# Editing a minibinder against a Treponema primitia glucosaminidase domain-containing protein

The starting design is an 86-residue helical minibinder that faces a glucosaminidase domain-containing protein from Treponema primitia with its first and fourth helices. All structures and effects described here come from computation, and none from experiment.

Target sequence: MITNSPPAKNTSPESSSSAAERKVPDQSPGVSPERTETFTAERTINPTVNWPLLGQGQMDAEYLASFLLKVNSAADPEFVKQLSLLYVEEAALEGVDHDVAFAQMCLETGFLRYGGLVTNDMNNFCGLGAMSPEKPGERFPTPQMGVRAQIQHLKGYATGDPLSQELVDPRYKYVRYGSAPTIEGLTGTWATDRSYAEKIVGVLQRLYTNSSVAAGQPGP

Starting design: MTADELMMRVQRKIADTGLTTREFFERLRDRQPPDSAVRRRIARLLREGALDEQIAEAAYELAEAGEKGSPLGRRLADALLAEISR

A model of the two together, with the target as the first chain:
């Protein structure tokens, strides 16, 4: 949402960018159940600021959780697993790319380290309404509602199409609908940070660097 | 019409016109009488809003105050309704 408060930006992705570098993951054309590890050294997925907000993400919930826990090993693994599943499920209900939404959450919460205006008990994973200590942001009663609100806010920026789920985003009415069909448009609309879109793409690039490992990993 | 309904219609109208939210409110300001309180209040909204959503939020709060009896809020709500009806 609006995350233009300087304190919220103190937990920027640059602070959390100390995560270990990963090789460019390979995209195997192979099949999942028969997946032998057909590995090449290069990743063919290259997100850019022109990446659409609408679509389906590339990574499953287990991969998303593993990625976040590698960056923030202090996070609660059971919560991270639940949150990752929520992103996949809730984004699919509205047609939003769950990798983009998850990357935005990582950026906005400092990979769940927090330390800005929003706190973990608010279930506000994207900084909705966080403007100042006097206006610290929206609160949601459950993680599901917080994720749903973020997804609805993203959909509002991406398209003028109606929501599929009951409206829970209290700031949806402030969105100029369809004004940002790609990540690039979130700069200057979602946040005042002039590098906001590039920071989201940076998280996506890190996410996709691990994809060859996730493609070869079995479920639990 | 509630402030919620008004603001949803305002945002829809803004999207349909291709204006940014800031541009919409700049035009709204300029259509108000030069010495009017409503014109000065719109100018303040524009000055204080760093993001378009903040401008929209401040306009919504004033329109909601109009529902609760604020004459300035009612004037803004009327101006908004006239503008989206063009």
């Amino acid at each position: 949402m609006i995350t233009n408060s300087p304190p919220a930006k103190n937990t920027s992705p640059e602070s959390s960018s100390s995560a270990a570098e990963r090789k460019v993951p390979d995209q195997s054309p192979g099949v999942s159940p028969e997946r032998t590890e057909t590995f090449t050294a290069e990743r063919t997925i290259n997100p850019t600021v022109n990446w659409p907000l609408l679509g389906q993400g590339q990574m499953d919930a287990e991969y998303l959780a593993s990625f976040l826990l590698k960056v923030n090993s202090a996070a609660d693994p059971e919560f991270v697993k639940q949150l990752s599943l929520l992103y996949v499920e809730e984004a699919a209900l509205e047609g939003v790319d769950h990798d983009v939404a998850f990357a935005q959450m990582c950026l906005e919460t400092g990979f769940l380290r927090y330390g800005g205006l929003v706190t973990n008990d608010m279930n506000n994973f994207c900084g909705l309404g966080a403007m100042s200590p006097e206006k610290p942001g929206e609160r949601f009663p459950t993680p599901q509602m917080g994720v749903r609100a973020q997804i609805q806010h993203l959909k509002g920026y991406a398209t003028g199409d109606p929501l599929s789920q009951e409206l829970v985003d209290p700031r949806y009415k402030y969105v100029r609908y369809g004004s940002a069909p790609t990540i690039e448009g979130l700069t200057g609309t979602w946040a005042t940070d002039r590098s906001y879109a590039e920071k989201i793409v940076g998280v996506l690039q890190r996410l996709y660097t691990n994809s060859s490992v996730a493609a070869g990993q079995p479920g639990p | 019409m509630t402030a919620d309904e008004l603001m949803m219609r305002v945002q829809r109208k803004i999207a349909d016109t291709g204006l940014t939210t800031r541009e919409f409110f700049e035009r709204l300001r300029d259509r108000q009488p030069p010495d009017s309180a409503v014109r000065r209040r719109i100018a303040r909204l524009l000055r204080e809003g760093a993001l378009d959503e903040q401008i929209a939020e401040a306009a919504y709060e004033l329109a909601e105050a109009g529902e609760k009896g604020s004459p300035l809020g009612r004037r803004l709500a009327d101006a908004l309704l006239a503008e989206i009806s063009r």

On binder helix 1, Gln11 hydrogen-bonds to the backbone of target Tyr174, while Ile14 and the backbone of nearby loop residue Leu19 meet target Arg176. On helix 4, Glu53 hydrogen-bonds to target His153 and Tyr157, and both Glu53 and Glu57 form salt bridges with target Arg171. These glutamates, with Ala56 and Tyr60, surround target Tyr174. Binder Leu51, in a loop, rests against target Thr189, Ala191 and Thr192. Each design below edits the running best and is compared with it.

1. Arg12→Tyr/Leu51→Met/Glu53→Leu leaves predicted affinity about the same. Leu53 still touches target Tyr174 but cannot make the glutamate's hydrogen bonds or salt bridge, and Met51 keeps only target Thr192. Meanwhile Tyr12 hydrogen-bonds to target Tyr172 and lies against Tyr177, and the start of helix 1 gains contacts. These gains may offset the losses. The starting design remains the running best.

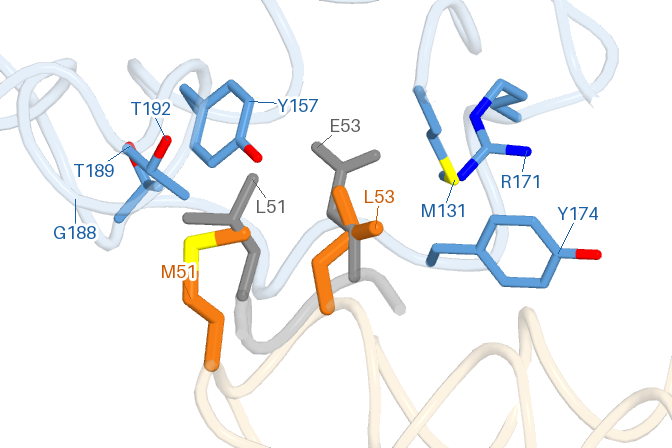
Glu53→Leu and Leu51→Met near target Tyr157, Arg171, Tyr174 and Thr192, with old side chains gray, new ones orange and target residues blue. Throughout, dashed lines are the polar contacts of just the one model drawn; the description keeps to bonds found in a majority of the models.

2. With Gln11→Asn/Ala15→Leu/Glu53→Asp, predicted affinity decreases sharply. Asn11 finds other backbone partners, and Leu15 fills space beside target Gly160 and Tyr177. Asp53 retains the charge but is one carbon shorter, and it loses the bonds to target His153, Tyr157 and Arg171. Inadequate reach is a plausible cause, although the edit is not isolated.

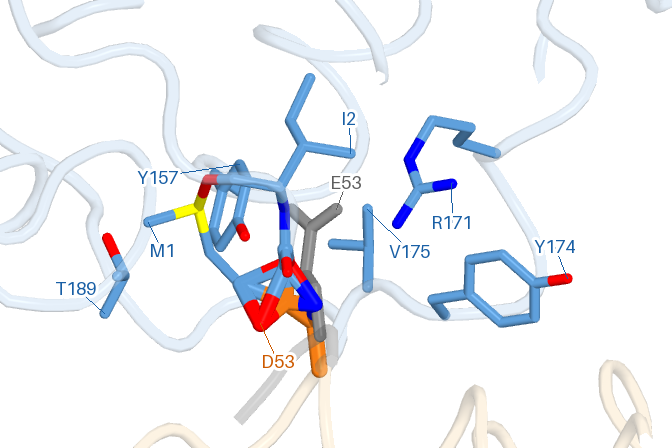
Glu53→Asp, with target Tyr157, Arg171 and Tyr174.

3. Gln11→Asp/Arg12→Leu/Glu57→Trp is much less likely to bind, by the model. Asp11 lacks the amide that donates a hydrogen bond to the target backbone, and Leu12 makes no lasting contact. Trp57 spreads over target Met131, Arg171 and Tyr174 but gives up the salt bridge. Added bulk apparently cannot make up for the lost polar pairings.

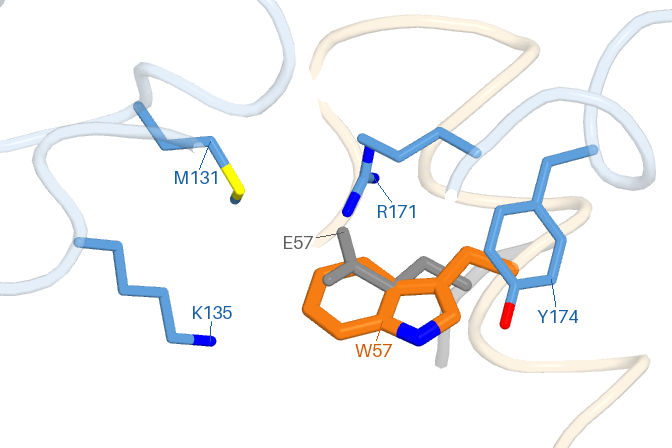
Glu57→Trp among target Met131, Lys135, Arg171 and Tyr174.

4. For Met7→Tyr/Leu51→Lys, the model predicts a large decrease in affinity. Tyr7, on helix 1, only grazes target Lys173 and Tyr174. Lys51 hydrogen-bonds to the backbone of target Trp190 but leaves Thr189 and Ala191. A charge may sit poorly where leucine lay, though the tyrosine could also contribute.

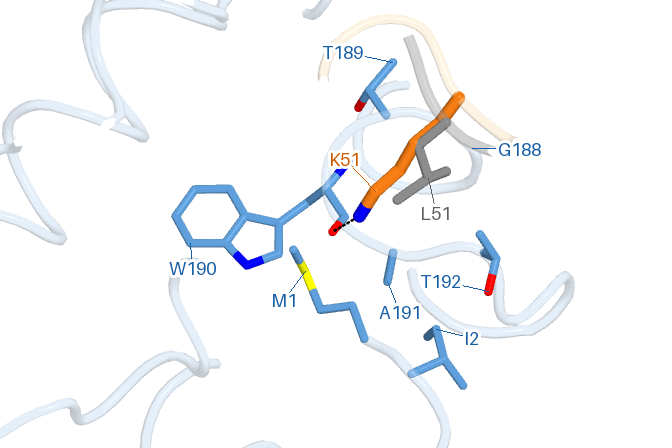
Leu51→Lys beside the target stretch from Gly188 to Thr192.

5. Predicted affinity increases with Glu26→Gln/Gly66→Ala. Neither position, in helices 2 and 4 respectively, holds a steady contact with the target, so the effect is presumably indirect; alanine generally stabilizes a helix better than glycine. Binder Asp4 and Met7 now meet target Lys173, and Met8 meets target Tyr172. This design becomes the running best.

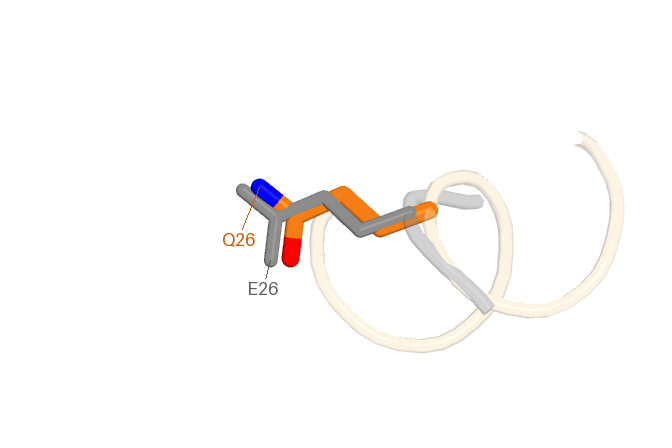
Glu26→Gln, with no target residue near enough to be drawn.

6. Gln11→Asn/Arg12→Asn/Glu53→Pro makes binding far less likely, by the model, which cannot place the binder reliably. In the running best, Gln11 bonds to the backbone of target Lys173 and Tyr174, and Arg12 to that of target Gly160. Both side chains are shortened here, while proline removes the Glu53 carboxylate and may disturb helix 4. Their separate effects cannot be distinguished.

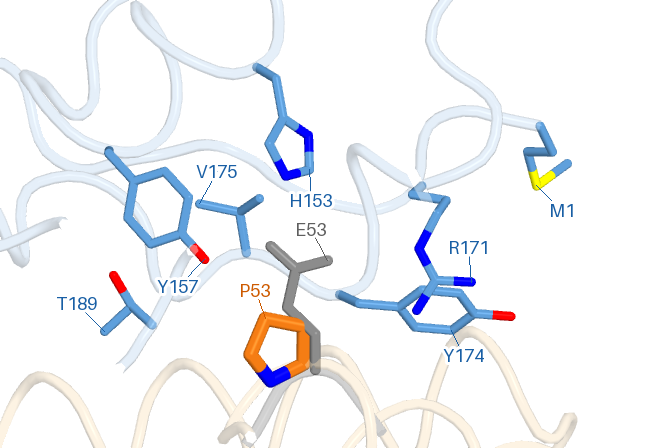
Glu53→Pro, with target His153, Tyr157, Arg171 and Tyr174.

7. Ile14→Gln/Leu19→Gln produces no clear change in predicted affinity. Gln14 lies against target Arg176 as isoleucine did, and the backbone of Gln19 hydrogen-bonds to the same arginine. Binder Gln11 gains backbone partners, but the start of helix 1 loses contacts. This edge seems to tolerate polar side chains. The edits are not kept.

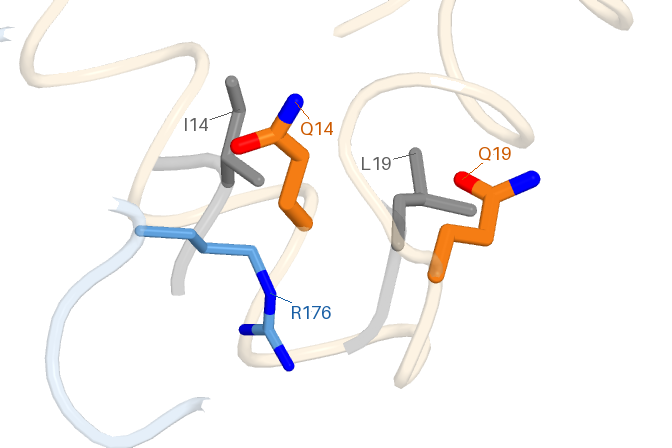
Ile14→Gln and Leu19→Gln beside target Arg176.

8. A steep decrease in predicted affinity follows Met8→Ser/Glu53→Asp/Glu57→Lys. Ser8 no longer reaches target Tyr172 and Lys173. Asp53 keeps the salt bridge to target Arg171 but misses His153 and Tyr157. Lys57 puts a positive charge where glutamate paired with target Lys135 and Arg171, so repulsion may contribute. The binder also shifts on the target.

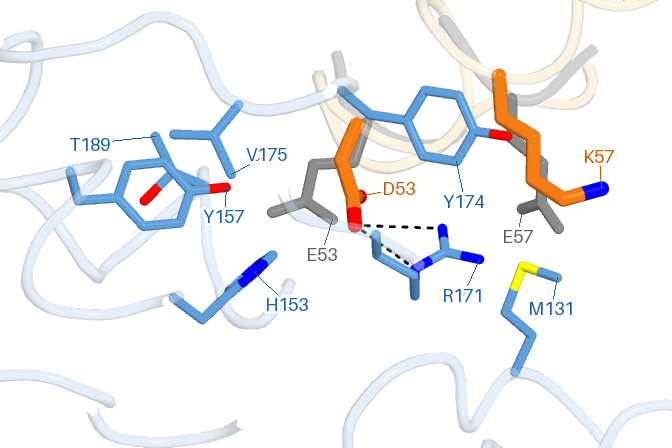
Glu53→Asp and Glu57→Lys near target His153, Tyr157, Arg171 and Tyr174.

9. With the loop edits Leu19→His/Thr20→Arg, predicted affinity decreases. The backbones of binder Gly18 and His19 hydrogen-bond to target Arg176, while Arg20 merely brushes it. The contacts do not explain the decline, though a positive charge beside that arginine could be unfavorable.

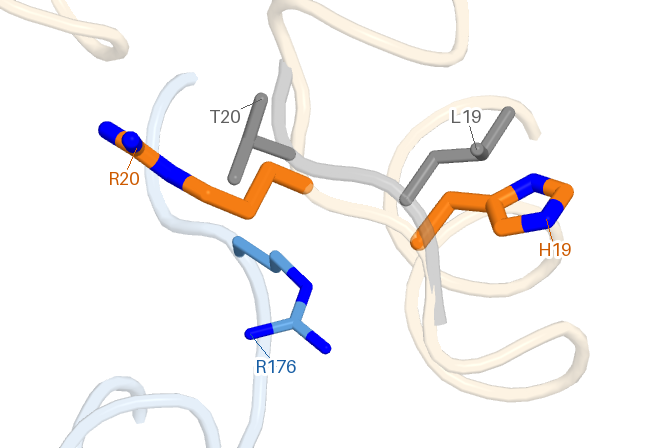
Leu19→His and Thr20→Arg next to target Arg176.

10. Asp4→Gln/Thr20→Trp/Leu51→Met greatly decreases predicted affinity. Trp20 reaches target Ser179 and Thr189, and Met51 lies along target Trp190 to Thr192. However, neutral Gln4 loses the salt bridge to target Lys173, and binder Met7 and Met8 lose their contacts as well. Loosening of helix 1 may outweigh the new packing.

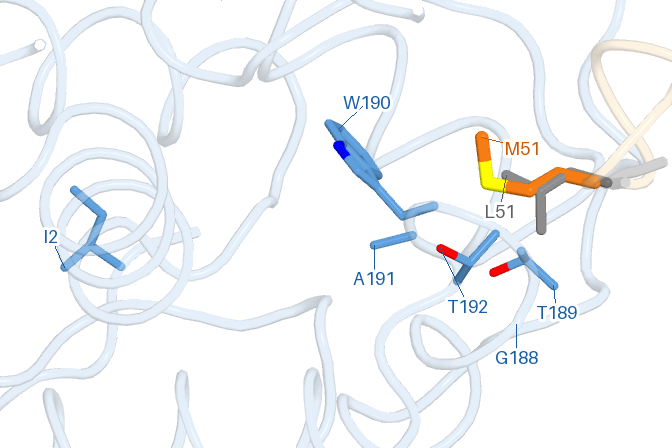
Leu51→Met, with target Thr189, Trp190, Ala191 and Thr192.

11. By the model, Arg12→Lys/Glu57→Phe is far less likely to bind. Lys12 preserves the charge but loses arginine's contacts with target Gly160 and Tyr177. Phe57 touches target Tyr174 but cannot form salt bridges with Lys135 and Arg171. As in design 3, an aromatic ring appears to be a poor substitute for this acid, although position 12 changes in both designs.

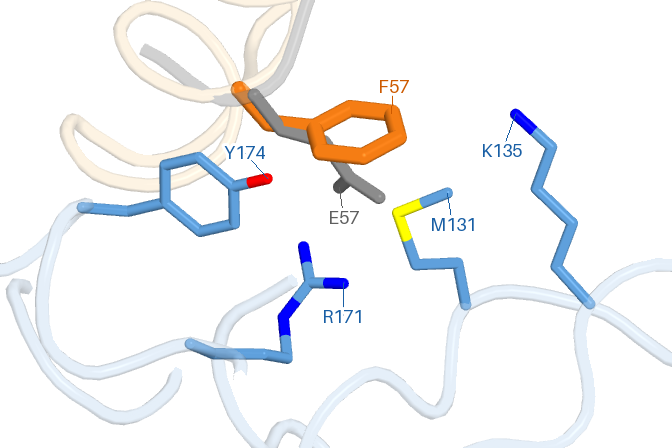
Glu57→Phe among target Met131, Lys135, Arg171 and Tyr174.

12. Ala15→Tyr/Leu19→Met/Ser70→Asp increases predicted affinity. On helix 1, Tyr15 covers target Gly160 and Tyr177, a surface that alanine scarcely reaches. Met19 only skims target Arg176, and Asp70, in a loop, has no steady target contact. Elsewhere, binder Asp52 gains a salt bridge with target Arg176, while Glu57 loses its bridge to target Lys135. The tyrosine is a plausible contributor but is not tested alone, and Leu15 met the same residues in design 2, which fared poorly. All three edits enter the running best.

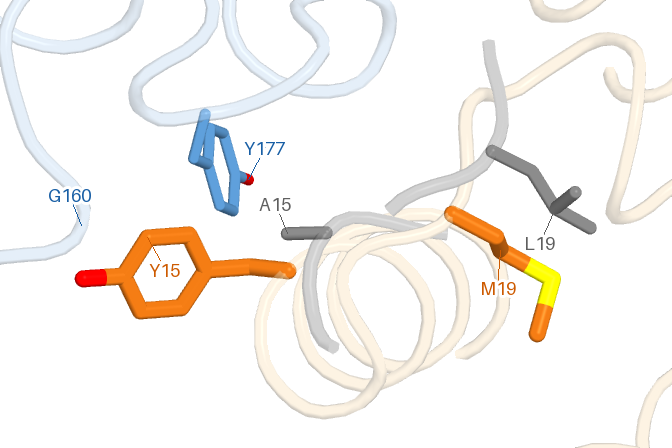
Ala15→Tyr and Leu19→Met, with target Gly160 and Tyr177.

13. Under Asp4→Tyr/Asp52→Leu/Glu53→Ile, predicted affinity decreases drastically, and no dependable arrangement of the complex emerges. The replaced acids faced target Lys173, Arg176 and Arg171, respectively. Uncharged, largely hydrophobic side chains probably leave this basic surface without the partners it needs.

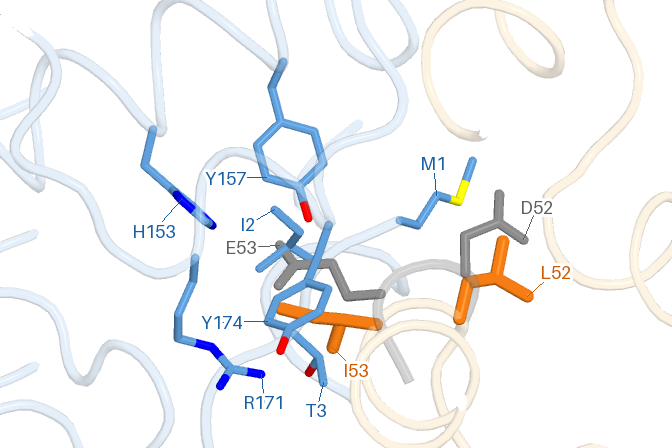
Glu53→Ile and Asp52→Leu, with target His153, Tyr157, Arg171 and Tyr174.

14. Gln11→Arg/Ala56→Ser is less likely to bind, by the model. Arg11 keeps the bond to the backbone of target Lys173 and adds one to Tyr177, but loses that to Tyr174, and the start of helix 1 sheds contacts. Ser56 still touches target Tyr174. Either a long cation on this basic surface or a hydroxyl against the ring could be responsible.

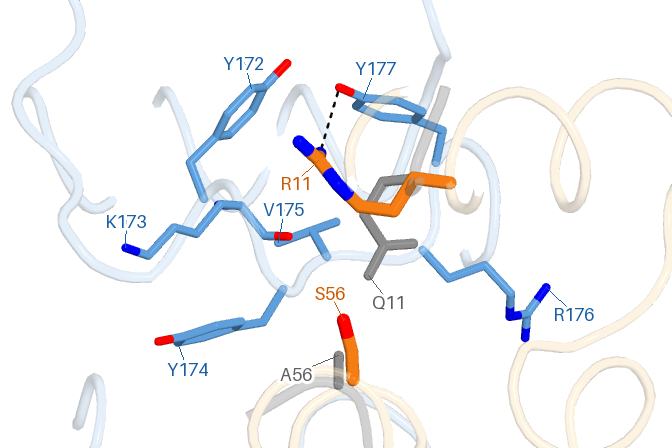
Gln11→Arg and Ala56→Ser along target Tyr172 to Tyr177.

15. The helix 4 edits Glu53→Val/Gln54→Asn/Glu61→Gln bring a large decrease in predicted affinity. Val53 retains only target Tyr174, giving up the bonds to His153, Tyr157 and Arg171. Asn54 loses contact with target Met1, and position 61 stays marginal to target Lys135. The missing carboxylate at position 53 is the likeliest explanation.

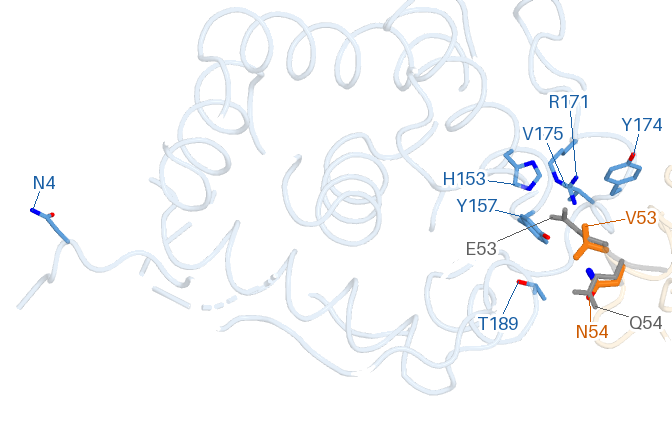
Glu53→Val and Gln54→Asn near target His153, Tyr157, Arg171 and Tyr174.

16. Predicted affinity is essentially unchanged by Asp16→Asn/Ala58→Leu. These positions belong to helices 1 and 4, but neither engages the target before or after editing, which is consistent with the neutral outcome. The running best stands.

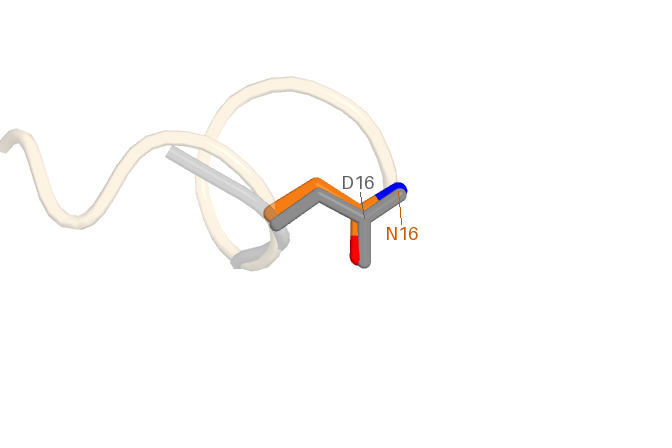
Asp16→Asn, with no target residue close enough to appear.

The best design overall is design 12, which carries Ala15→Tyr/Leu19→Met/Glu26→Gln/Gly66→Ala/Ser70→Asp. Its interface is modelled with confidence, and it is predicted to be far more likely to bind than the starting design.

Final design: MTADELMMRVQRKIYDTGMTTREFFQRLRDRQPPDSAVRRRIARLLREGALDEQIAEAAYELAEAAEKGDPLGRRLADALLAEISR

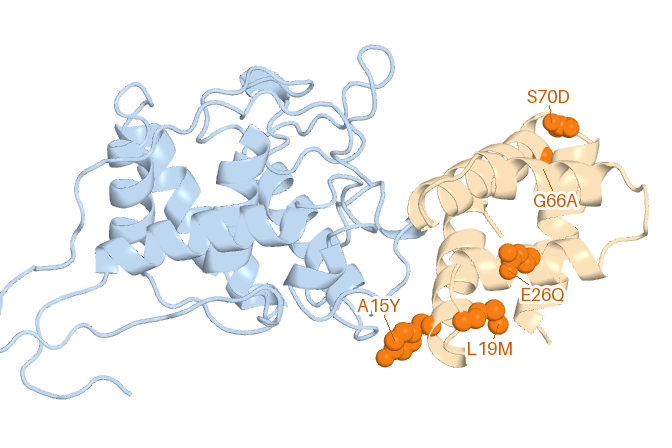
The final complex, with the target pale blue, the binder pale orange and side chains that differ from the start as orange spheres.

The predictions favor a binder that holds the target segment from Arg171 to Tyr177 with both helices. On helix 4, they favor glutamate at position 53, long enough to reach target His153, Tyr157 and Arg171, with Glu57 also pairing with Arg171 and Asp52 with Arg176. Ala56 and Tyr60 complete the packing around target Tyr174. On helix 1, they favor Asp4, Met7 and Met8 near target Lys173, Gln11 and Arg12 as hydrogen-bond donors to the target backbone, and a large side chain such as Tyr15 over target Gly160 and Tyr177. Leucine suits position 51, beside target Thr192, and helix edits away from the interface can also help.

The predictions disfavor shortening or neutralizing Glu53, a loss tolerated only in design 1, where helix 1 gained contacts. They also weigh against aromatic residues at position 57 and new positive charges at positions 11, 20, 51 and 57. Because every design combines edits, these preferences remain inferences about the individual positions.